# Antibody Fv mutants against Group-specific protein

The target is Group-specific protein: MRYELFSVSGDHITTFESAWRFQEGEQIFVHDDQTKRNFIIIRLTHDVFQQNKHVIRLYCQEKKVYA

The starting Fv, with its heavy chain (HC) and light chain (LC) each numbered sequentially: VH: EVQLVESGGGLVQPGGSLRLSCAASGFTLTNSSINWVRQAPGKGLEWVGEIYISSYSSTTHYAESVKGRFTISRDDSKNSLYLQMNSLKTEDTAVYYCARIPYGSDGGSEGFLGMDPWGQGTTVTVSS VL: DIVMTQTPLSLSVTPGQPASISCKSSQSLLAFFGEHFLNWVLQKPGQSPQRLIYERSKRFSGVPDRFSGSGSGTDFTLKISRVEAEDVGVYYCMQFMTYITFGQGTKLEIK

Predicted starting complex, target first:
Amino acid sequence: MRYELFSVSGDHITTFESAWRFQEGEQIFVHDDQTKRNFIIIRLTHDVFQQNKHVIRLYCQEKKVYA
Amino acid sequence: EVQLVESGGGLVQPGGSLRLSCAASGFTLTNSSINWVRQAPGKGLEWVGEIYISSYSSTTHYAESVKGRFTISRDDSKNSLYLQMNSLKTEDTAVYYCARIPYGSDGGSEGFLGMDPWGQGTTVTVSS
Amino acid sequence: DIVMTQTPLSLSVTPGQPASISCKSSQSLLAFFGEHFLNWVLQKPGQSPQRLIYERSKRFSGVPDRFSGSGSGTDFTLKISRVEAEDVGVYYCMQFMTYITFGQGTKLEIK
């Protein structure tokens, strides 16, 4: 499944593939080499585009790990 | 019925320690942000910190005024949370409440992203 | 941090008359789906805080329809169309978009 991760303000965070079915209330940690960002899924949408492209969009509240 | 009940308040000297409890009933802690909020005598509400509990992890965050002194923890066997308060100061004197913000399906039609329930509060007095 | 500013801080109202409380946030509380990270909370004398309004304008179950929330972005209003004696207490707006911040509170009294 193709996932697109957004902030609650609508800013795109990342795009990834996963077989896991994410649900509202789950936490997602997004890592880069020096940072770890903590997200909580608030809303989930199934978006079906032309030619039957299916994307799942996750709208998340960020919780700062170091704040 | 969904409830939170605080306990463990009391009188303590400056520099002392106290542990508060927040017992949940009528819901599980999963997919919830449980928040500690305090109210000094004659003052408004002040956020102290939170624990967010997901199916796989929990994370804590604290107000700057208490960071390093207060720790929130959970006891899943009792469906309860604790606020460990160390190095207490007179300005920590307050009524302490716990309150939930539900995330996911447990929020229902009434309260997804709404703060509910609130506990009844427990009083902490820090005085010589 | 998001600062929440309430006006007025004190309000004295004749029973049956309307009341209006303003709350301003230092940052927008509007989520992408049109949801607002804004609650209103009432603390009656001698009681713990209790739920009132969520998502800017939605009443919790058991809240009378004389209470209404409105506003957008950074400017929010709680209105009571006809104040009753049981409405006495302190009203707080709160945001939970970035941690939690409360307004200073507005004390409502009956004159």

All structures and binding effects here are computed predictions, not measurements.

## HC Y52I/G104A

HC Tyr52 hydrogen-bonds to the backbone of target Gly25 and rests against Gln27 and Ile40, while HC Gly104 grazes target Glu24 and Gly25. What happens when they become isoleucine and alanine?

Prediction: The mutant ranks worse, so the starting Fv remains the current lead. HC Ile52 touches target Gln27, Ile40 and Lys63 but lacks the hydrogen bond, and HC Ala104 only brushes target Glu24. The missing bond may explain the loss, though neither mutation is tested alone.

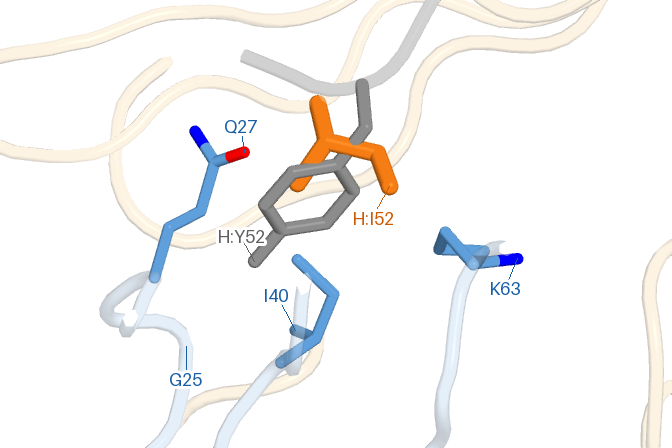
HC Y52I near target Gly25, Gln27, Ile40 and Lys63, with the old side chain gray, the new one orange and target residues blue. These views use one predicted model apiece and draw its polar contacts as dashes; only those that persist from model to model count as bonds in the text.

## LC F37Y

LC Phe37 lies against target Val8. What does adding a hydroxyl to its ring do?

Prediction: The mutation is predicted to diminish binding and is dropped. LC Tyr37 still meets target Val8, so the contacts offer no clear explanation. A polar group may be costly to bury beside this hydrophobic residue.

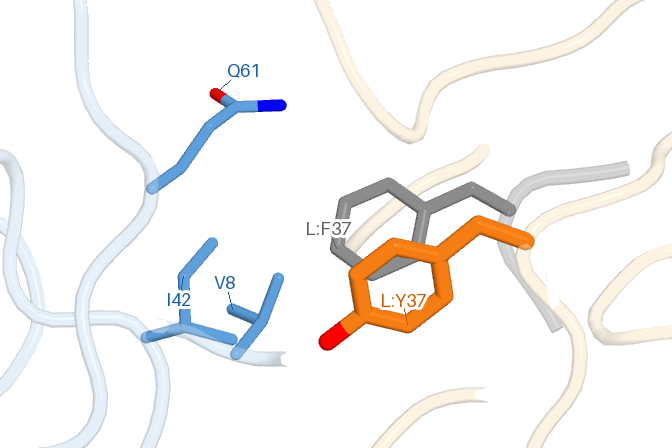
LC F37Y with target Val8, Ile42 and Gln61.

## HC Y103R

In CDR-H3, HC Tyr103 covers target Ile40 and Ile42 and hydrogen-bonds to Gln61. How does arginine fare in its place?

Prediction: There is a large predicted loss, and tyrosine stays. The mutant cannot be placed reliably on the target, so its contacts are unknown. A charged, flexible side chain is probably a poor substitute for a ring lying over hydrophobic strand residues.

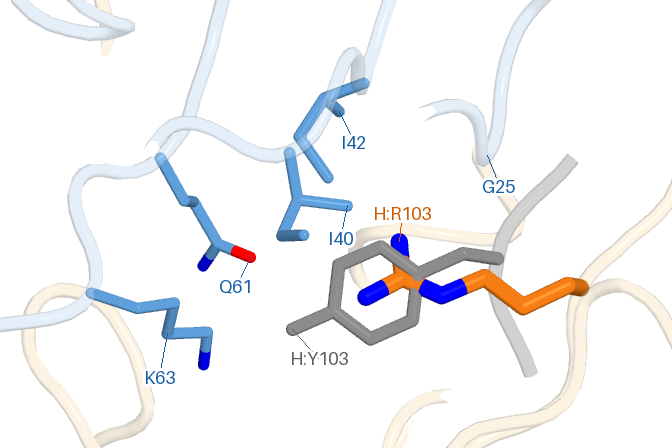
HC Y103R with target Gly25, Ile40, Ile42, Gln61 and Lys63.

## LC M97V

LC Met97, in CDR-L3, hydrogen-bonds through its backbone to target Gln61. Does changing its side chain to valine matter?

Prediction: The mutant ranks far worse and is set aside. No dependable model of the complex emerges. Valine branches close to the backbone and might disturb the loop or leave empty the space that methionine fills, but both ideas are conjecture.

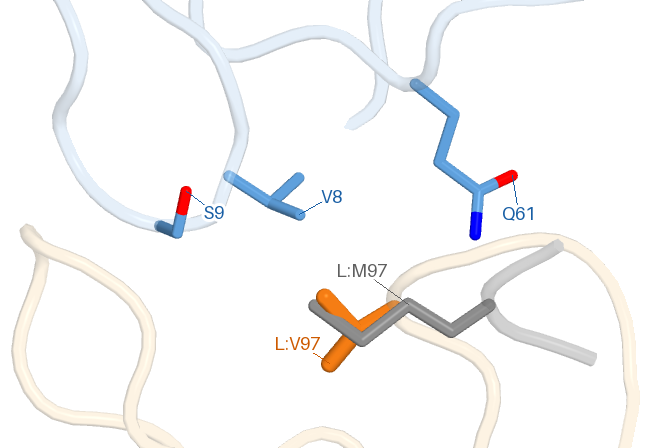
LC M97V beside target Val8, Ser9 and Gln61.

## LC E35M

LC Glu35, in CDR-L1, forms a salt bridge with target Arg43. What follows from exchanging it for uncharged methionine?

Prediction: Predicted binding is greatly improved, and this mutant becomes the current lead. The salt bridge is gone, and LC Met35 settles against target Ile42. Nearby, LC Phe32 gives up target Gly10 and gains contact with Ser7, Val8 and Ile42. Fuller burial of this hydrophobic patch seems to outweigh a charge pair, whose partners must shed water to meet.

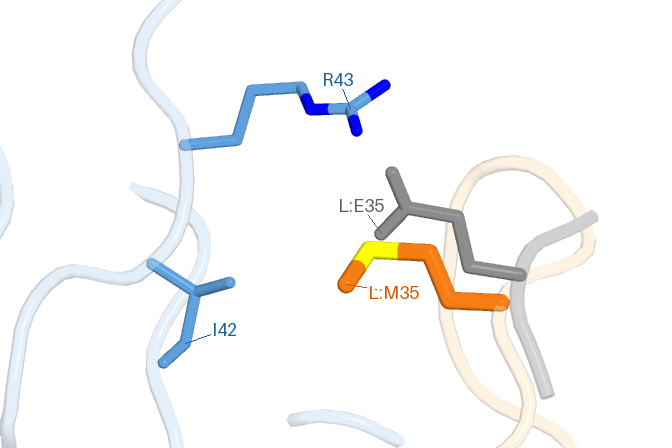
LC E35M with target Ile42 and Arg43.

## LC M35Y

LC Met35 now leans on target Ile42. How does the larger, aromatic tyrosine compare?

Prediction: The change is predicted to be deleterious, so methionine is kept. LC Tyr35 finds no lasting contact with the target. LC Phe32 loses its packing against target Ser7 and Val8, although LC Phe33 picks up target Val8 and Ile42. The site appears to suit a flexible nonpolar chain better than a rigid ring or a charge.

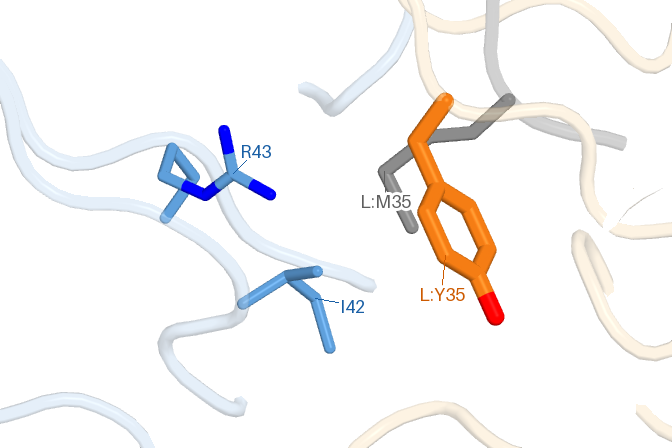
LC M35Y with target Ile42 and Arg43.

## HC Y56M/S57H

In CDR-H2, HC Tyr56 touches target Trp20, and HC Ser57 hydrogen-bonds to target Gln27. What is the effect of methionine and histidine at these positions?

Prediction: The pair is predicted to be neutral and is not carried forward. HC Met56 still reaches target Trp20, while HC His57 trades the hydrogen bond for contact with target Phe29. HC Thr59 also loses its bond to target Asn38. New packing may roughly offset the lost polar contacts.

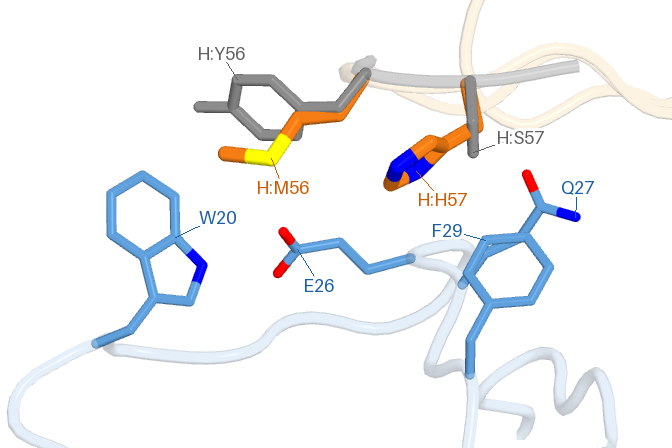
HC Y56M/S57H among target Trp20, Glu26, Gln27 and Phe29.

## HC N31K / LC F96L

HC Asn31, in CDR-H1, sits against target Gly25, and the backbone of LC Phe96 hydrogen-bonds to target Gln61. How does a mutant with lysine and leucine here rank?

Prediction: It ranks about level with the current lead, which is retained. HC Lys31 stays against target Gly25 and adds a hydrogen bond to Gln23, while LC Leu96 preserves the backbone bond. The added bond may be worth little because water competes for it, or the mutations may offset each other.

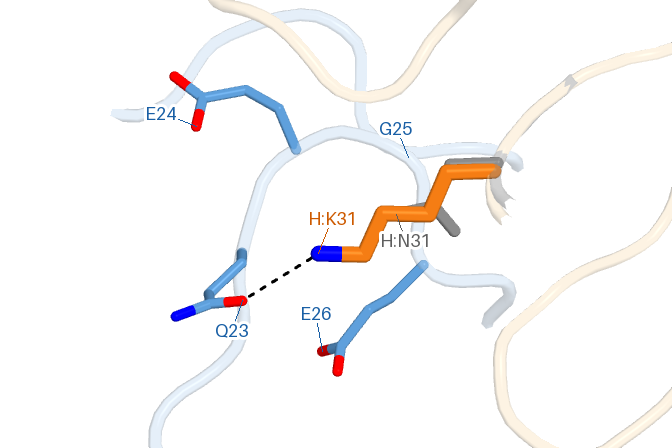
HC N31K with target Gln23, Glu24, Gly25 and Glu26.

## HC F112R

HC Phe112, in CDR-H3, touches target Ile42 and Arg43 in the starting Fv but has no consistent partner in the current lead. What does arginine do here?

Prediction: The mutation is predicted to boost binding and joins LC E35M in the current lead. HC Arg112 forms a salt bridge with target Glu24 and a hydrogen bond to the backbone of Ile42. The gain likely comes from replacing an underused ring with a long, positive side chain that reaches both an acid and a backbone carbonyl.

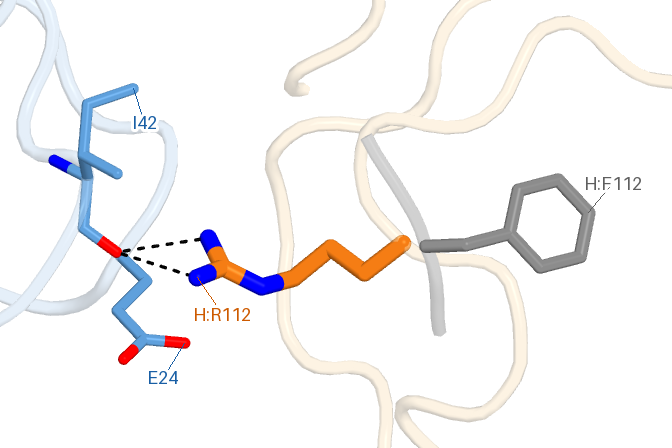
HC F112R with target Glu24 and Ile42.

## HC S54G

HC Ser54, in CDR-H2, both touches and hydrogen-bonds to target Gln27. What if a glycine removes that side chain?

Prediction: Predicted binding is essentially unchanged, and serine stays. HC Gly54 makes only glancing contact with target Gln27. The serine's bond may be dispensable because HC Ser57 and HC Thr59 also bond to that glutamine.

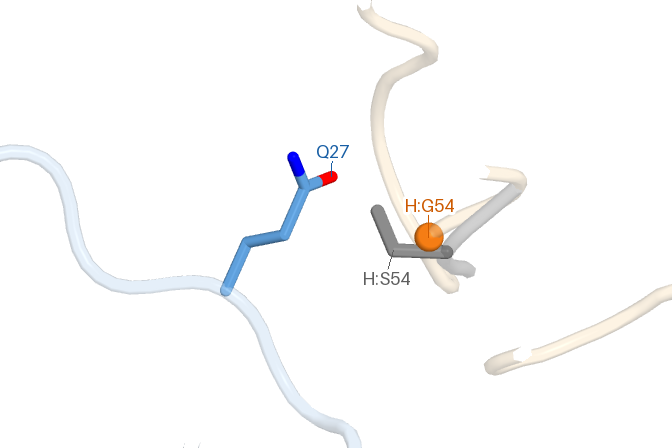
HC S54G beside target Gln27.

## HC Y56W

In the current lead, HC Tyr56 only skims target Trp20. Does the broader ring of tryptophan make a difference?

Prediction: There is no clear predicted gain or loss, so tyrosine remains. HC Trp56 does rest more fully against target Trp20. Together with the earlier mutant carrying methionine here, this suggests a tolerant position where extra contact counts for little.

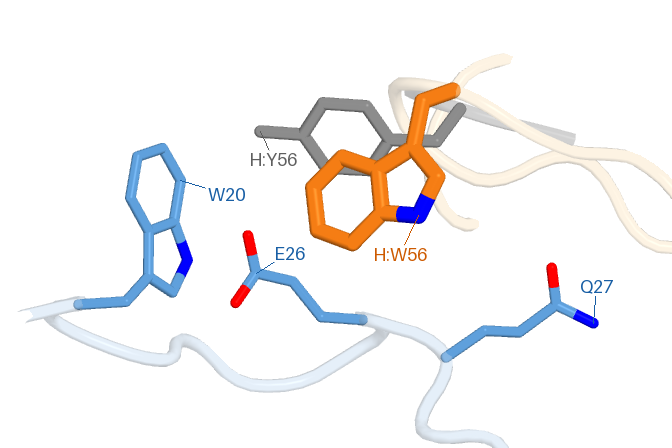
HC Y56W with target Trp20, Glu26 and Gln27.

## HC Y52V

HC Tyr52 still bonds to the backbone of target Gly25 and lies against Gln27 and Ile40. What is the result of valine here, with no other mutation?

Prediction: Predicted binding is reduced, and the current lead stands. HC Val52 keeps contact with target Gln27 and Ile40 but cannot make the bond to Gly25. Hydrogen bonds from HC Ser54 to target Gln27 and from HC Tyr103 to target Gln61 also disappear, despite some new packing elsewhere. Tyrosine probably supplies its own bond and helps position its neighbors.

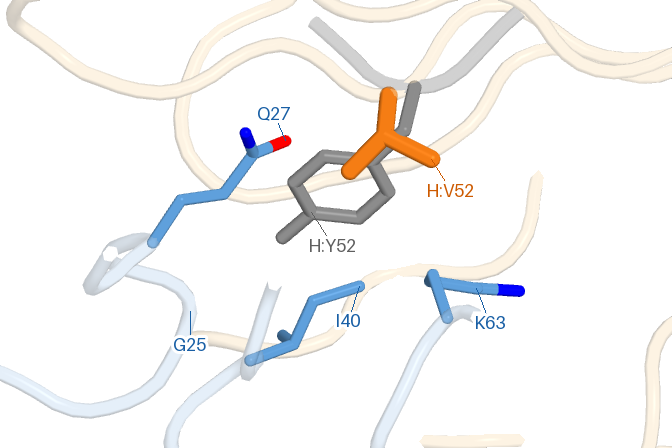
HC Y52V with target Gly25, Gln27, Ile40 and Lys63.

## HC Y52N/G104H

What if polar asparagine takes over from HC Tyr52 beside target Gly25, Gln27 and Ile40, while histidine replaces HC Gly104, which just reaches target Glu24 and Gly25?

Prediction: This mutant ranks worse and is not kept. HC Asn52 retains only the contact with target Ile40, and HC His104 hardly meets target Gln23 and Glu24. HC Tyr103 again loses its bond to target Gln61. Either mutation could contribute, but every replacement at HC position 52 fits the idea that shorter side chains lack tyrosine's reach.

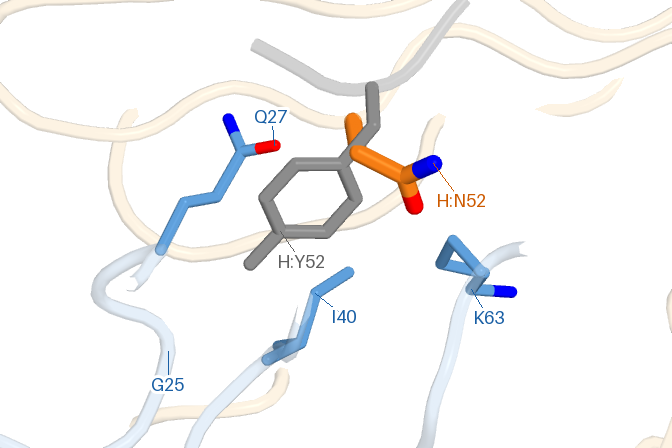
HC Y52N with target Gly25, Gln27, Ile40 and Lys63.

## LC F37E/M97H

LC Phe37 contacts target Val8 and Gln61 in the current lead, and the backbone of LC Met97 bonds to the same glutamine. How do glutamate and histidine perform in their places?

Prediction: The pair is predicted to be strongly deleterious and is discarded. The modeled complex is too uncertain to read contacts from. Charged or polar groups near target Val8 plausibly spoil a hydrophobic fit, though the loss cannot be assigned to either mutation.

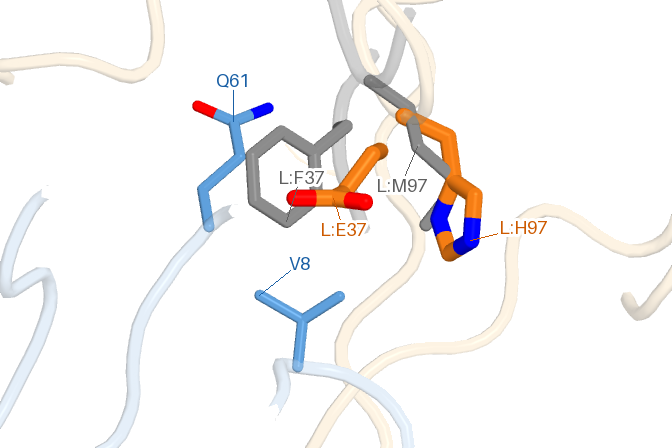
LC F37E/M97H with target Val8 and Gln61.

## HC S55R / LC T98D

HC Ser55, in CDR-H2, has no stable target contact, and LC Thr98, in CDR-L3, lightly brushes target Tyr66. What comes of changing them to arginine and aspartate?

Prediction: Together they give a predicted gain, and both enter the current lead. HC Arg55 lies against target Trp20, possibly helped by the attraction between a cation and an aromatic ring. LC Asp98 touches and hydrogen-bonds to target Tyr66, while LC Tyr99 gains a bond to the backbone of target Lys64. The benefit could come from either site or both.

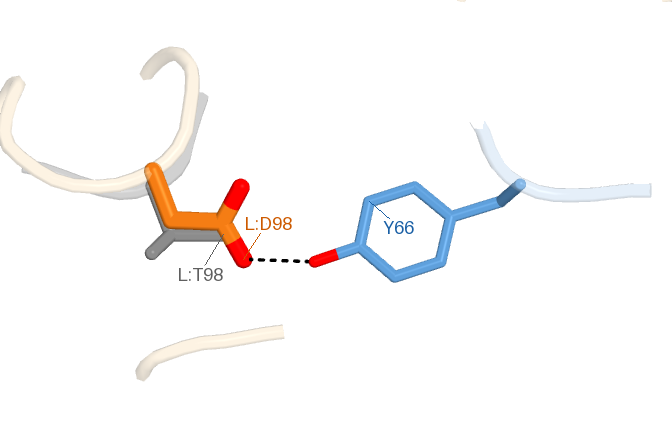
LC T98D beside target Tyr66.

## LC D98M

LC Asp98 now rests against target Tyr66 and hydrogen-bonds to it. How does methionine compare?

Prediction: The mutant ranks about the same, and aspartate is retained. LC Met98 keeps the packing without the hydrogen bond, and LC Tyr99 shifts its bond from the backbone of target Lys64 to that of Tyr66. Aspartate's charge and hydrogen bond therefore seem replaceable.

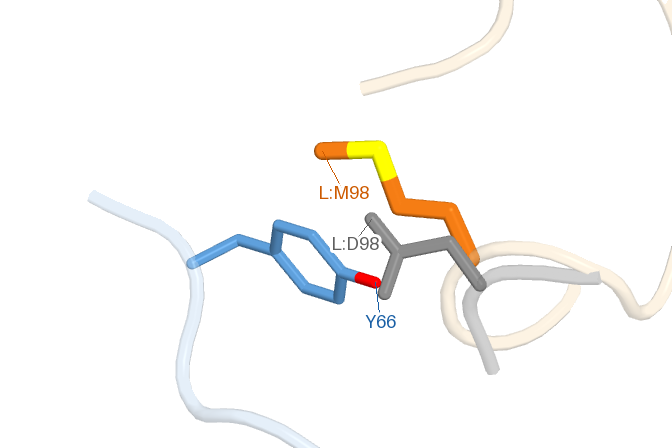
LC D98M beside target Tyr66.

## Which design ranks best overall?

The best design carries HC S55R/F112R and LC E35M/T98D. Its predicted binding is far better than that of the starting Fv, and its interface is modeled with confidence.

Its sequence is: VH: EVQLVESGGGLVQPGGSLRLSCAASGFTLTNSSINWVRQAPGKGLEWVGEIYISRYSSTTHYAESVKGRFTISRDDSKNSLYLQMNSLKTEDTAVYYCARIPYGSDGGSEGRLGMDPWGQGTTVTVSS VL: DIVMTQTPLSLSVTPGQPASISCKSSQSLLAFFGMHFLNWVLQKPGQSPQRLIYERSKRFSGVPDRFSGSGSGTDFTLKISRVEAEDVGVYYCMQFMDYITFGQGTKLEIK

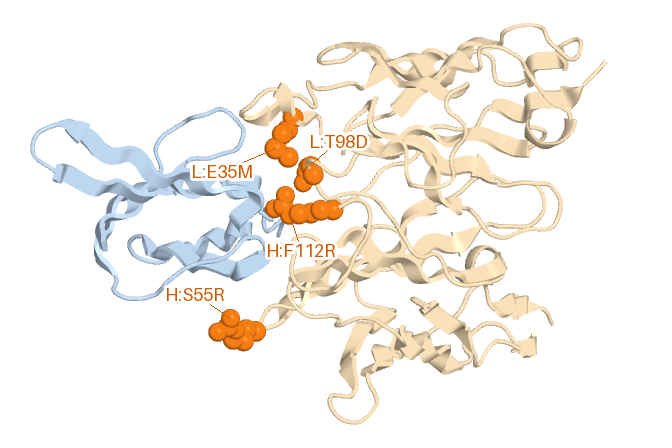
The whole final complex, with the target pale blue, the binder pale orange and the side chains that differ from the start as orange spheres.

## What does this target want from a binder?

The predictions favor nonpolar cover for target Val8, Ile40 and Ile42, with hydrogen bonds alongside. Tyrosines at HC 52 and 103 provide both, packing on the target's strands while bonding to its Gly25 backbone and Gln61, respectively. On the light chain, flexible methionines are preferred at 35 and 97, and phenylalanine at 37. LC Phe32 shares this patch in the models but is never varied.

Around that core, the predictions favor arginine at HC 112, within reach of target Glu24 and the Ile42 backbone. HC Arg55 and LC Asp98, facing target Trp20 and Tyr66 respectively, are favored as a pair, although methionine serves about as well at LC 98. HC positions 54 and 56 appear tolerant of the changes tried.

The predictions argue against shorter side chains at HC 52, arginine at HC 103, glutamate or tyrosine at LC 35, added polarity at LC 37 and valine at LC 97. Charge appears useful where an idle position can reach a polar partner, and unhelpful where it takes the place of hydrophobic packing.